The target is multiple antibiotic resistance protein MarR, from Alphaproteobacteria: MANDTIADYLVYQVARAHRRLHGELDDLLQEEGVQVEHWRVLDILSDGRGRSMGELASLVLMNHPALTKMLDKMVSNALVHRLPDINDARRVLVFITESGRALHDRIKEAVDAHDEALNRKLGKRDVARLKQILDTLDHAN

The starting antibody Fv, numbered sequentially along each chain (H: heavy, L: light, target residues unprefixed): VH: QVQLVQSGAEVKKPGASVKVSCKASGYNLTLYNMNWVRQAPGQGLEWMGEIYAGPLGIYYDEKFQGRVTMTRDTSISTAYMELSRLRSDDTAVYYCARYSYSYDSSLAYWGQGTTVTVSS VL: DIQMTQSPSFLSASVGDRVTITCRASQSVDTELAWYQQKPEKAPKRLIYKVSNLDSGVPSRFSGSGSGTEFTLTISSLQPEDFATYYCQQGWTRSLTFGQGTKLEIK

Modelled complex:
Amino acid sequence: MANDTIADYLVYQVARAHRRLHGELDDLLQEEGVQVEHWRVLDILSDGRGRSMGELASLVLMNHPALTKMLDKMVSNALVHRLPDINDARRVLVFITESGRALHDRIKEAVDAHDEALNRKLGKRDVARLKQILDTLDHAN
Amino acid sequence: QVQLVQSGAEVKKPGASVKVSCKASGYNLTLYNMNWVRQAPGQGLEWMGEIYAGPLGIYYDEKFQGRVTMTRDTSISTAYMELSRLRSDDTAVYYCARYSYSYDSSLAYWGQGTTVTVSS
Amino acid sequence: DIQMTQSPSFLSASVGDRVTITCRASQSVDTELAWYQQKPEKAPKRLIYKVSNLDSGVPSRFSGSGSGTEFTLTISSLQPEDFATYYCQQGWTRSLTFGQGTKLEIK
């Protein structure tokens, strides 16, 4: 049978699944006033290492203008700060602050519990298979 | 510390329903799945299903589909399991139980159990 | 839809004995295997999760091993308080399934 609706396309199905999962995590984080992308920045930086804008944009899955706007707000809220790269003065690195780490640690339990519950909803066998399929689509993994 | 305290024993006639409660303390009930497991006299453990964290829904084991309803009331930190159209072979101890936080798939915390007896 | 089969179903042993209980899965459960102890009229108590990790407060005489389809619970030196029924449980699929149980009596 050919695809009779937009919903039959694999690309559409993946996009809809992403929108639902992203929205569920956003709702979970709403009580802390944090969006999923804020959480991703905090989690990536939680190892204490600085990252460039390019590195962060790739890891957070945001375009540079959107990320810059979000980071400006995070700086004004004292969650992250920018410093020149000691090894390359043309680069600026983003670092987590103590306040950012406190926020990260406060919400991490809820984020991990949500991910665990999602894994159980699908079943670990099917999650493992799904992750393998997603890696195939990403081809870099 | 996590505690699960269940409602008291029930005696029911065939065809009736029973609703067992499980009051949770020491954690946020909405963040973790709640499982229900039963054990008939002299028998092994039988998983009935679980209500998932947050808005993720519910999954009932096939044997109970259509007769079991699992709910929770977060305002009083309490989960419920209701079993309808009771039969004598539904006589069992019913447990609520919860996974630990470490991404394992086994039940670290158990209620004390609720004995449900179905007799004519 | 994974079936878990324990052996033996019943075991009688003396204090100080080494006891081994086997759990076999009808399909691979990877490492998502746990062991429980249940005493009469009590809720089950988790002893071991993910094959070999002892739960808090569980004596070191308990150990678990295996992977895939075959798993063992070992009690290295049986104590009087170890009289109980033991269950394995897989959590690899959406449905959790338990073995039928092994009743351990102390001679």

All structures and binding effects here are computed, not measured.

## Round 1

Q: Is the antibody a worse binder after H:Y99D and L:Q27W?

A: Yes, predicted binding is far worse. H:Tyr99 rests against Arg120 and L:Gln27 hydrogen-bonds to Arg125, whereas the variant cannot be placed reliably. Either substitution could be responsible.

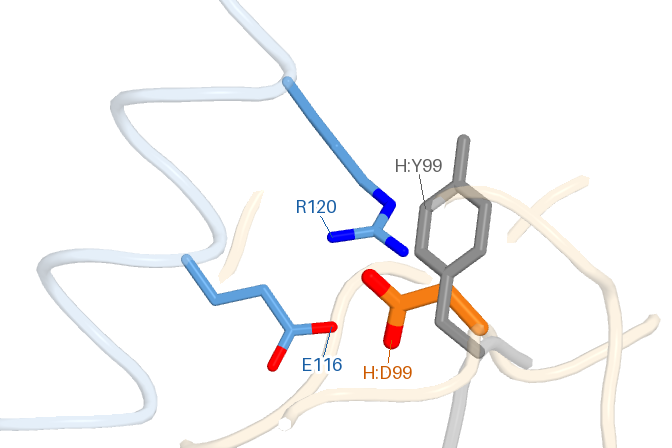
H:Y99D overlaid on the earlier pose, with the old side chain gray, the new orange, and target residues Glu116 and Arg120 blue. Each close-up shows one of several predicted models, with close polar atoms joined by dashes; the text counts only contacts that most of the models share.

## Round 2

Q: Can H:S100G out-bind the starting design?

A: Yes, it is predicted to, and it is kept. Serine and glycine both only graze Glu116, but H:Tyr103 gains contact with Asn119, and the L:Gly91 backbone hydrogen-bonds to Arg120. Glycine may let the third heavy-chain loop settle differently.

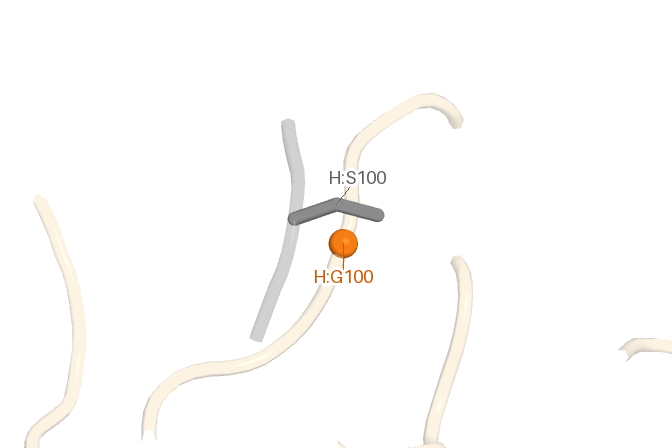
Close-up of H:S100G.

## Round 3

Q: Does L:R94S sacrifice binding strength?

A: Yes, predicted strength falls sharply. L:Arg94 lies against Lys121 and Leu122, hydrogen-bonds to the Lys121 backbone, and bonds through its own backbone to Arg120. Serine, probably too short to replace it, leaves no dependable pose.

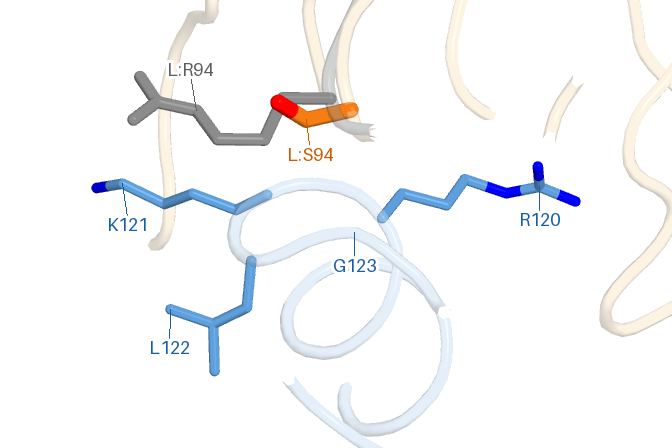
L:R94S beside Arg120, Lys121 and Leu122.

## Round 4

Q: Could you say whether H:L56E with L:R94W favors binding?

A: The pair is predicted to be highly unfavorable. H:Leu56 nestles against His114, Ala117 and Leu118, a largely nonpolar patch that probably suits glutamate poorly. However, the arginine contacting Lys121 also goes, so the variant's uncertain placement cannot be pinned on either substitution.

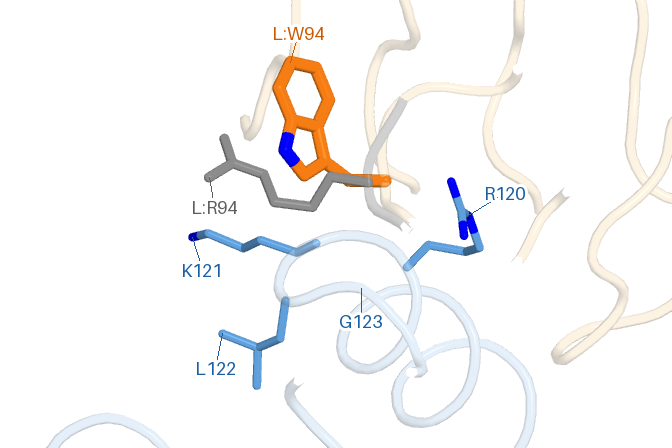
L:R94W overlaid on the earlier pose, near Arg120, Lys121 and Leu122.

## Round 5

Q: Does H:N33Q with H:G100D retain less affinity than the best design so far?

A: Yes, far less is predicted. H:Asn33 contacts Ala117 and H:Gly100 skims Glu116, while the variant has no reliable pose. Glutamine might crowd Ala117, or aspartate might repel Glu116.

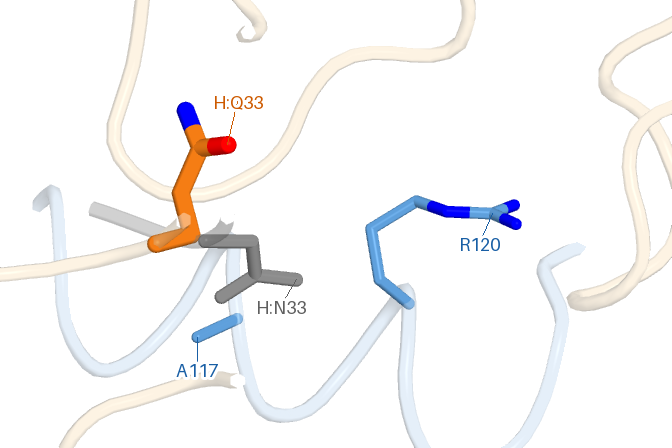
H:N33Q overlaid on the earlier pose, near Ala117 and Arg120.

## Round 6

Q: Is binding worse after H:L31V?

A: Yes, it is modelled as worse. Leucine in this first heavy-chain loop leans on Ala110, whereas valine merely brushes Ala113. The shorter side chain seems to lack the reach.

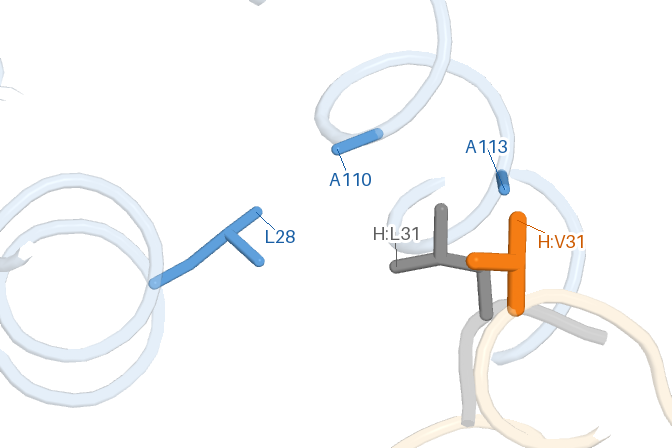
H:L31V with target residues Leu28, Ala110 and Ala113.

## Round 7

Q: Can H:A53G out-bind the best design so far?

A: No, it is predicted to fall far short. H:Ala53 hardly meets Ala117, so contacts do not explain why the variant lacks a credible pose. Glycine may loosen the second heavy-chain loop.

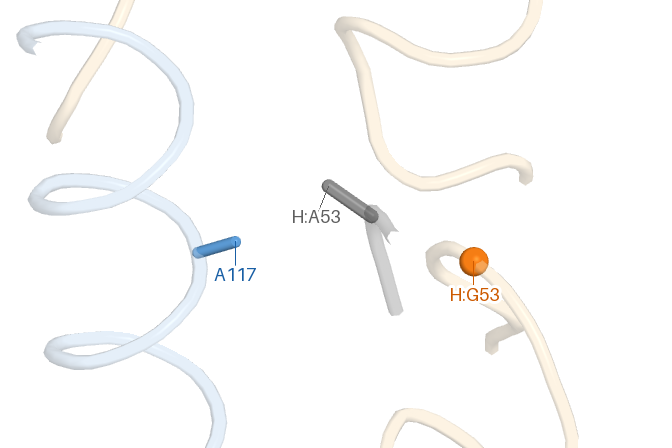
H:A53G overlaid on the earlier pose, near Ala117.

## Round 8

Q: Does H:Y99L sacrifice binding strength?

A: No, predicted strength improves, and the substitution stays. Leucine loses tyrosine's hydrogen bond to Arg120 but still presses against it. The L:Gly91 bond to Arg120 also goes, while H:Glu50 and L:Leu96 now pack around that arginine. Closer packing may outweigh the lost bonds.

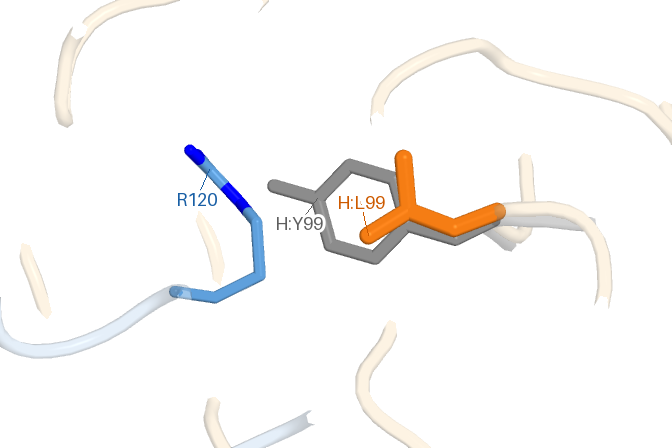
H:Y99L beside Arg120.

## Round 9

Q: Would you call H:L31I a favorable change?

A: No, the prediction is unfavorable. Leucine contacts Glu109 and Ala110, and isoleucine shifts to Ala110 and Ala113. H:Tyr52 replaces H:Asn33 against Ala117, H:Glu50 stops packing against Arg120, and H:Leu56 loses its backbone bond to Lys121. Like valine, isoleucine branches next to the backbone, which may fit poorly here.

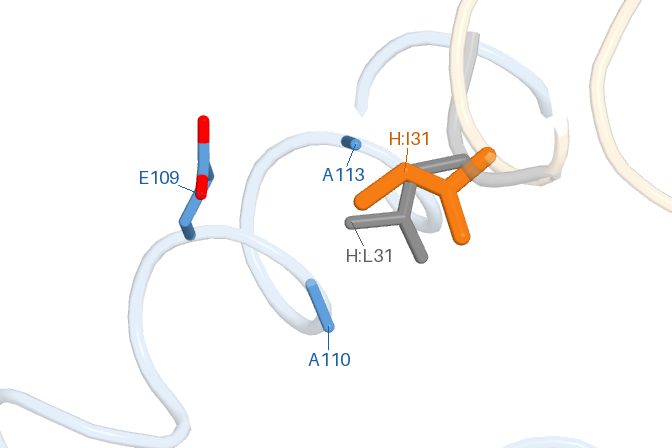
H:L31I with Glu109, Ala110 and Ala113.

## Round 10

Q: Does H:D104E retain less affinity than the best design so far?

A: Yes, computed affinity is much lower. Aspartate only grazes Lys124, and glutamate, equally charged but longer, makes no lasting target contact. So small a contact change does not explain the loss.

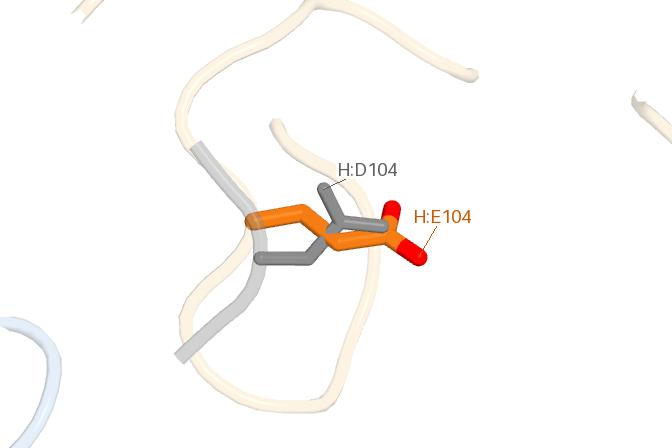
Close-up of H:D104E.

## Round 11

Q: Is the antibody a worse binder after H:Y32V and H:S102Y?

A: Yes, it is predicted to be far worse. H:Tyr32 hydrogen-bonds to Glu109 and covers Ala113, while H:Ser102 scarcely reaches Glu116. The variant's placement is uncertain. Valine cannot supply tyrosine's hydroxyl, but the new ring at H:102 could also matter.

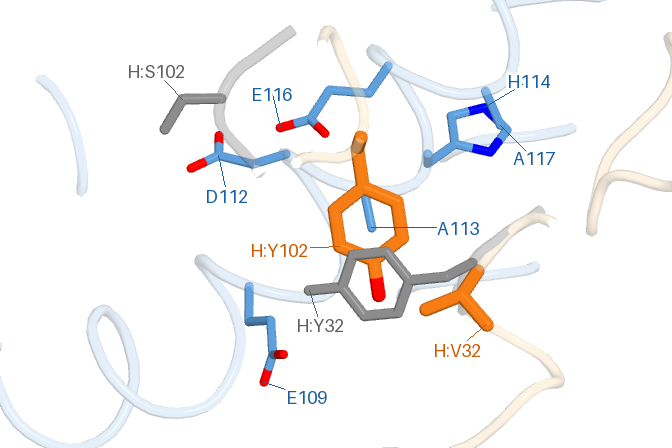
H:Y32V and H:S102Y overlaid on the earlier pose, near Glu109, Ala113 and Glu116.

## Round 12

Q: Can H:Y103G with L:G91Y out-bind the best design so far?

A: No, modelled binding falls far short. H:Tyr103 hydrogen-bonds to Asp115 and lies across Asp115, Glu116 and Asn119, while L:Gly91 skims Arg120 and Lys124. Removing one ring and adding another leaves no trustworthy pose, perhaps through lost packing, crowding or both.

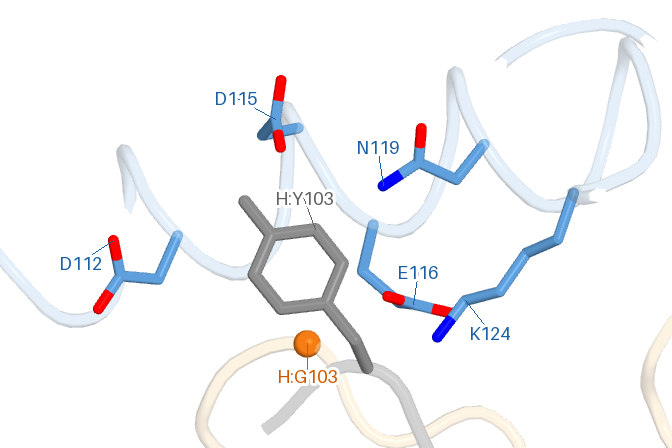
H:Y103G with Asp115, Glu116 and Asn119.

## Round 13

Q: Does L:W92D sacrifice binding strength?

A: Yes, a large loss is predicted. L:Trp92 rests on Lys124 and Arg125, forming backbone-to-backbone hydrogen bonds with both. Aspartate yields no convincing pose despite its complementary charge, suggesting that tryptophan's broad surface matters more.

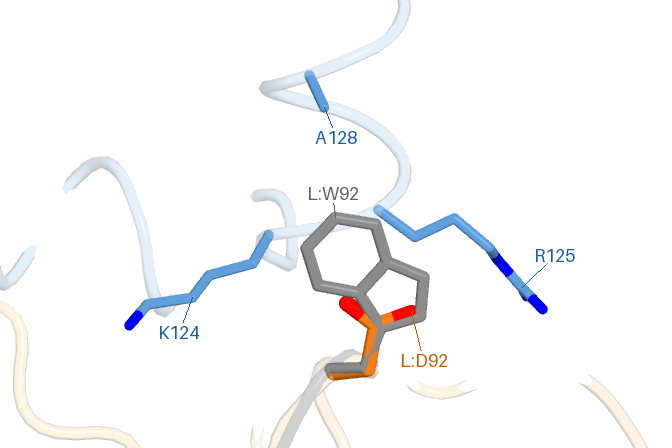
L:W92D overlaid on the earlier pose, near Lys124, Arg125 and Ala128.

## Round 14

Q: Could you say whether H:L29F with L:L96I is favorable?

A: Yes, it is predicted to be favorable, and both carry forward. Neither residue at H:29 steadily contacts the target, and isoleucine at L:96 meets Arg120 as leucine does. The contacts do not explain the gain or show which substitution supplies it.

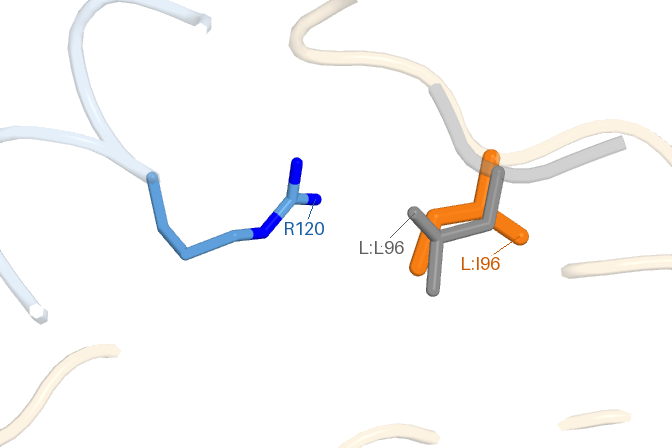
L:L96I beside Arg120.

## Round 15

Q: Does H:S102R retain less affinity than the best design so far?

A: No, predicted affinity is about the same, and serine stays. Both residues only brush Glu116, so arginine's positive charge apparently finds no useful partner.

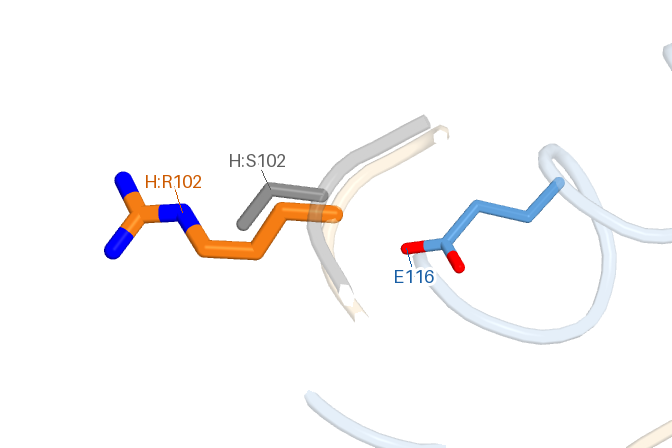
H:S102R beside Glu116.

## Round 16

Q: Is binding worse after H:S102F?

A: Yes, it is computed to be far worse. Serine's glancing contact with Glu116 gives way to an unreliable pose. Since long, flexible arginine is tolerated, the trouble may be phenylalanine's rigid, nonpolar ring rather than size alone.

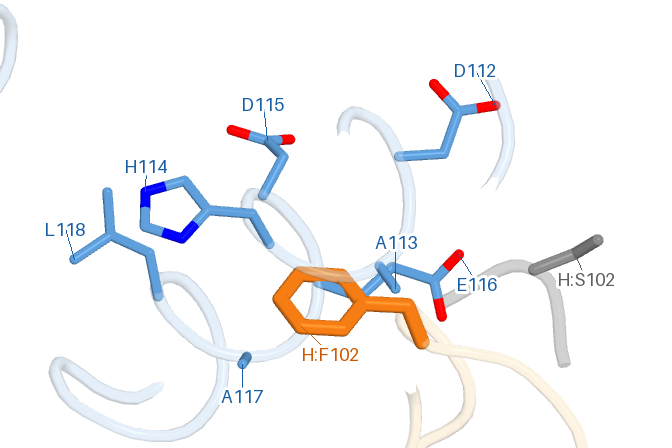
H:S102F overlaid on the earlier pose, beside Asp112 through Leu118.

## Round 17

Q: Can L:W92E out-bind the best design so far?

A: No, it is expected to fall far short. Tryptophan here spans Lys124, Arg125 and Ala128, while the glutamate variant cannot be placed dependably. The longer acid seems no more able than aspartate to replace the ring.

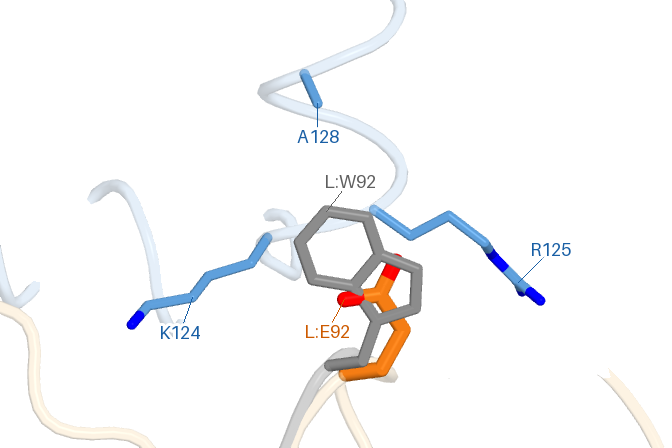
L:W92E overlaid on the earlier pose, near Lys124, Arg125 and Ala128.

## What the predictions favor

The best design overall carries H:L29F, H:Y99L, H:S100G and L:L96I, and is predicted to bind far better than the start, with a confidently modelled interface: VH: QVQLVQSGAEVKKPGASVKVSCKASGYNFTLYNMNWVRQAPGQGLEWMGEIYAGPLGIYYDEKFQGRVTMTRDTSISTAYMELSRLRSDDTAVYYCARLGYSYDSSLAYWGQGTTVTVSS VL: DIQMTQSPSFLSASVGDRVTITCRASQSVDTELAWYQQKPEKAPKRLIYKVSNLDSGVPSRFSGSGSGTEFTLTISSLQPEDFATYYCQQGWTRSITFGQGTKLEIK

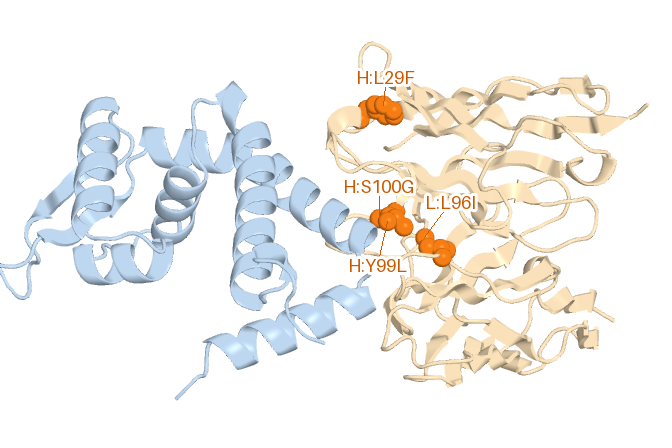
The final complex, with the target pale blue, the binder pale orange, and side chains that differ from the start as orange spheres.

The predictions favor a binder that covers the mostly helical stretch from Glu109 to Ala128. At the acidic end, H:Tyr32 and H:Tyr103 combine ring packing with hydrogen bonds to Glu109 and Asp115, though neither is tested alone. H:31 prefers leucine to valine or isoleucine against Ala110, and H:Leu56 supplies nonpolar contact with His114 and Ala117.

At the basic end, Arg120 sits among aliphatic H:Leu99 and L:Ile96, aromatic H:Tyr52 and a salt bridge from H:Glu50. L:Glu32 pairs with Lys124, but charge matching alone is a poor guide: L:92 strongly prefers tryptophan to either acid, and L:94 prefers arginine to serine beside Lys121.

Positions with little target contact count too. The predictions favor glycine at H:100 and serine or arginine at H:102, and argue against glycine at H:53, phenylalanine at H:102 and lengthening H:Asp104 to glutamate.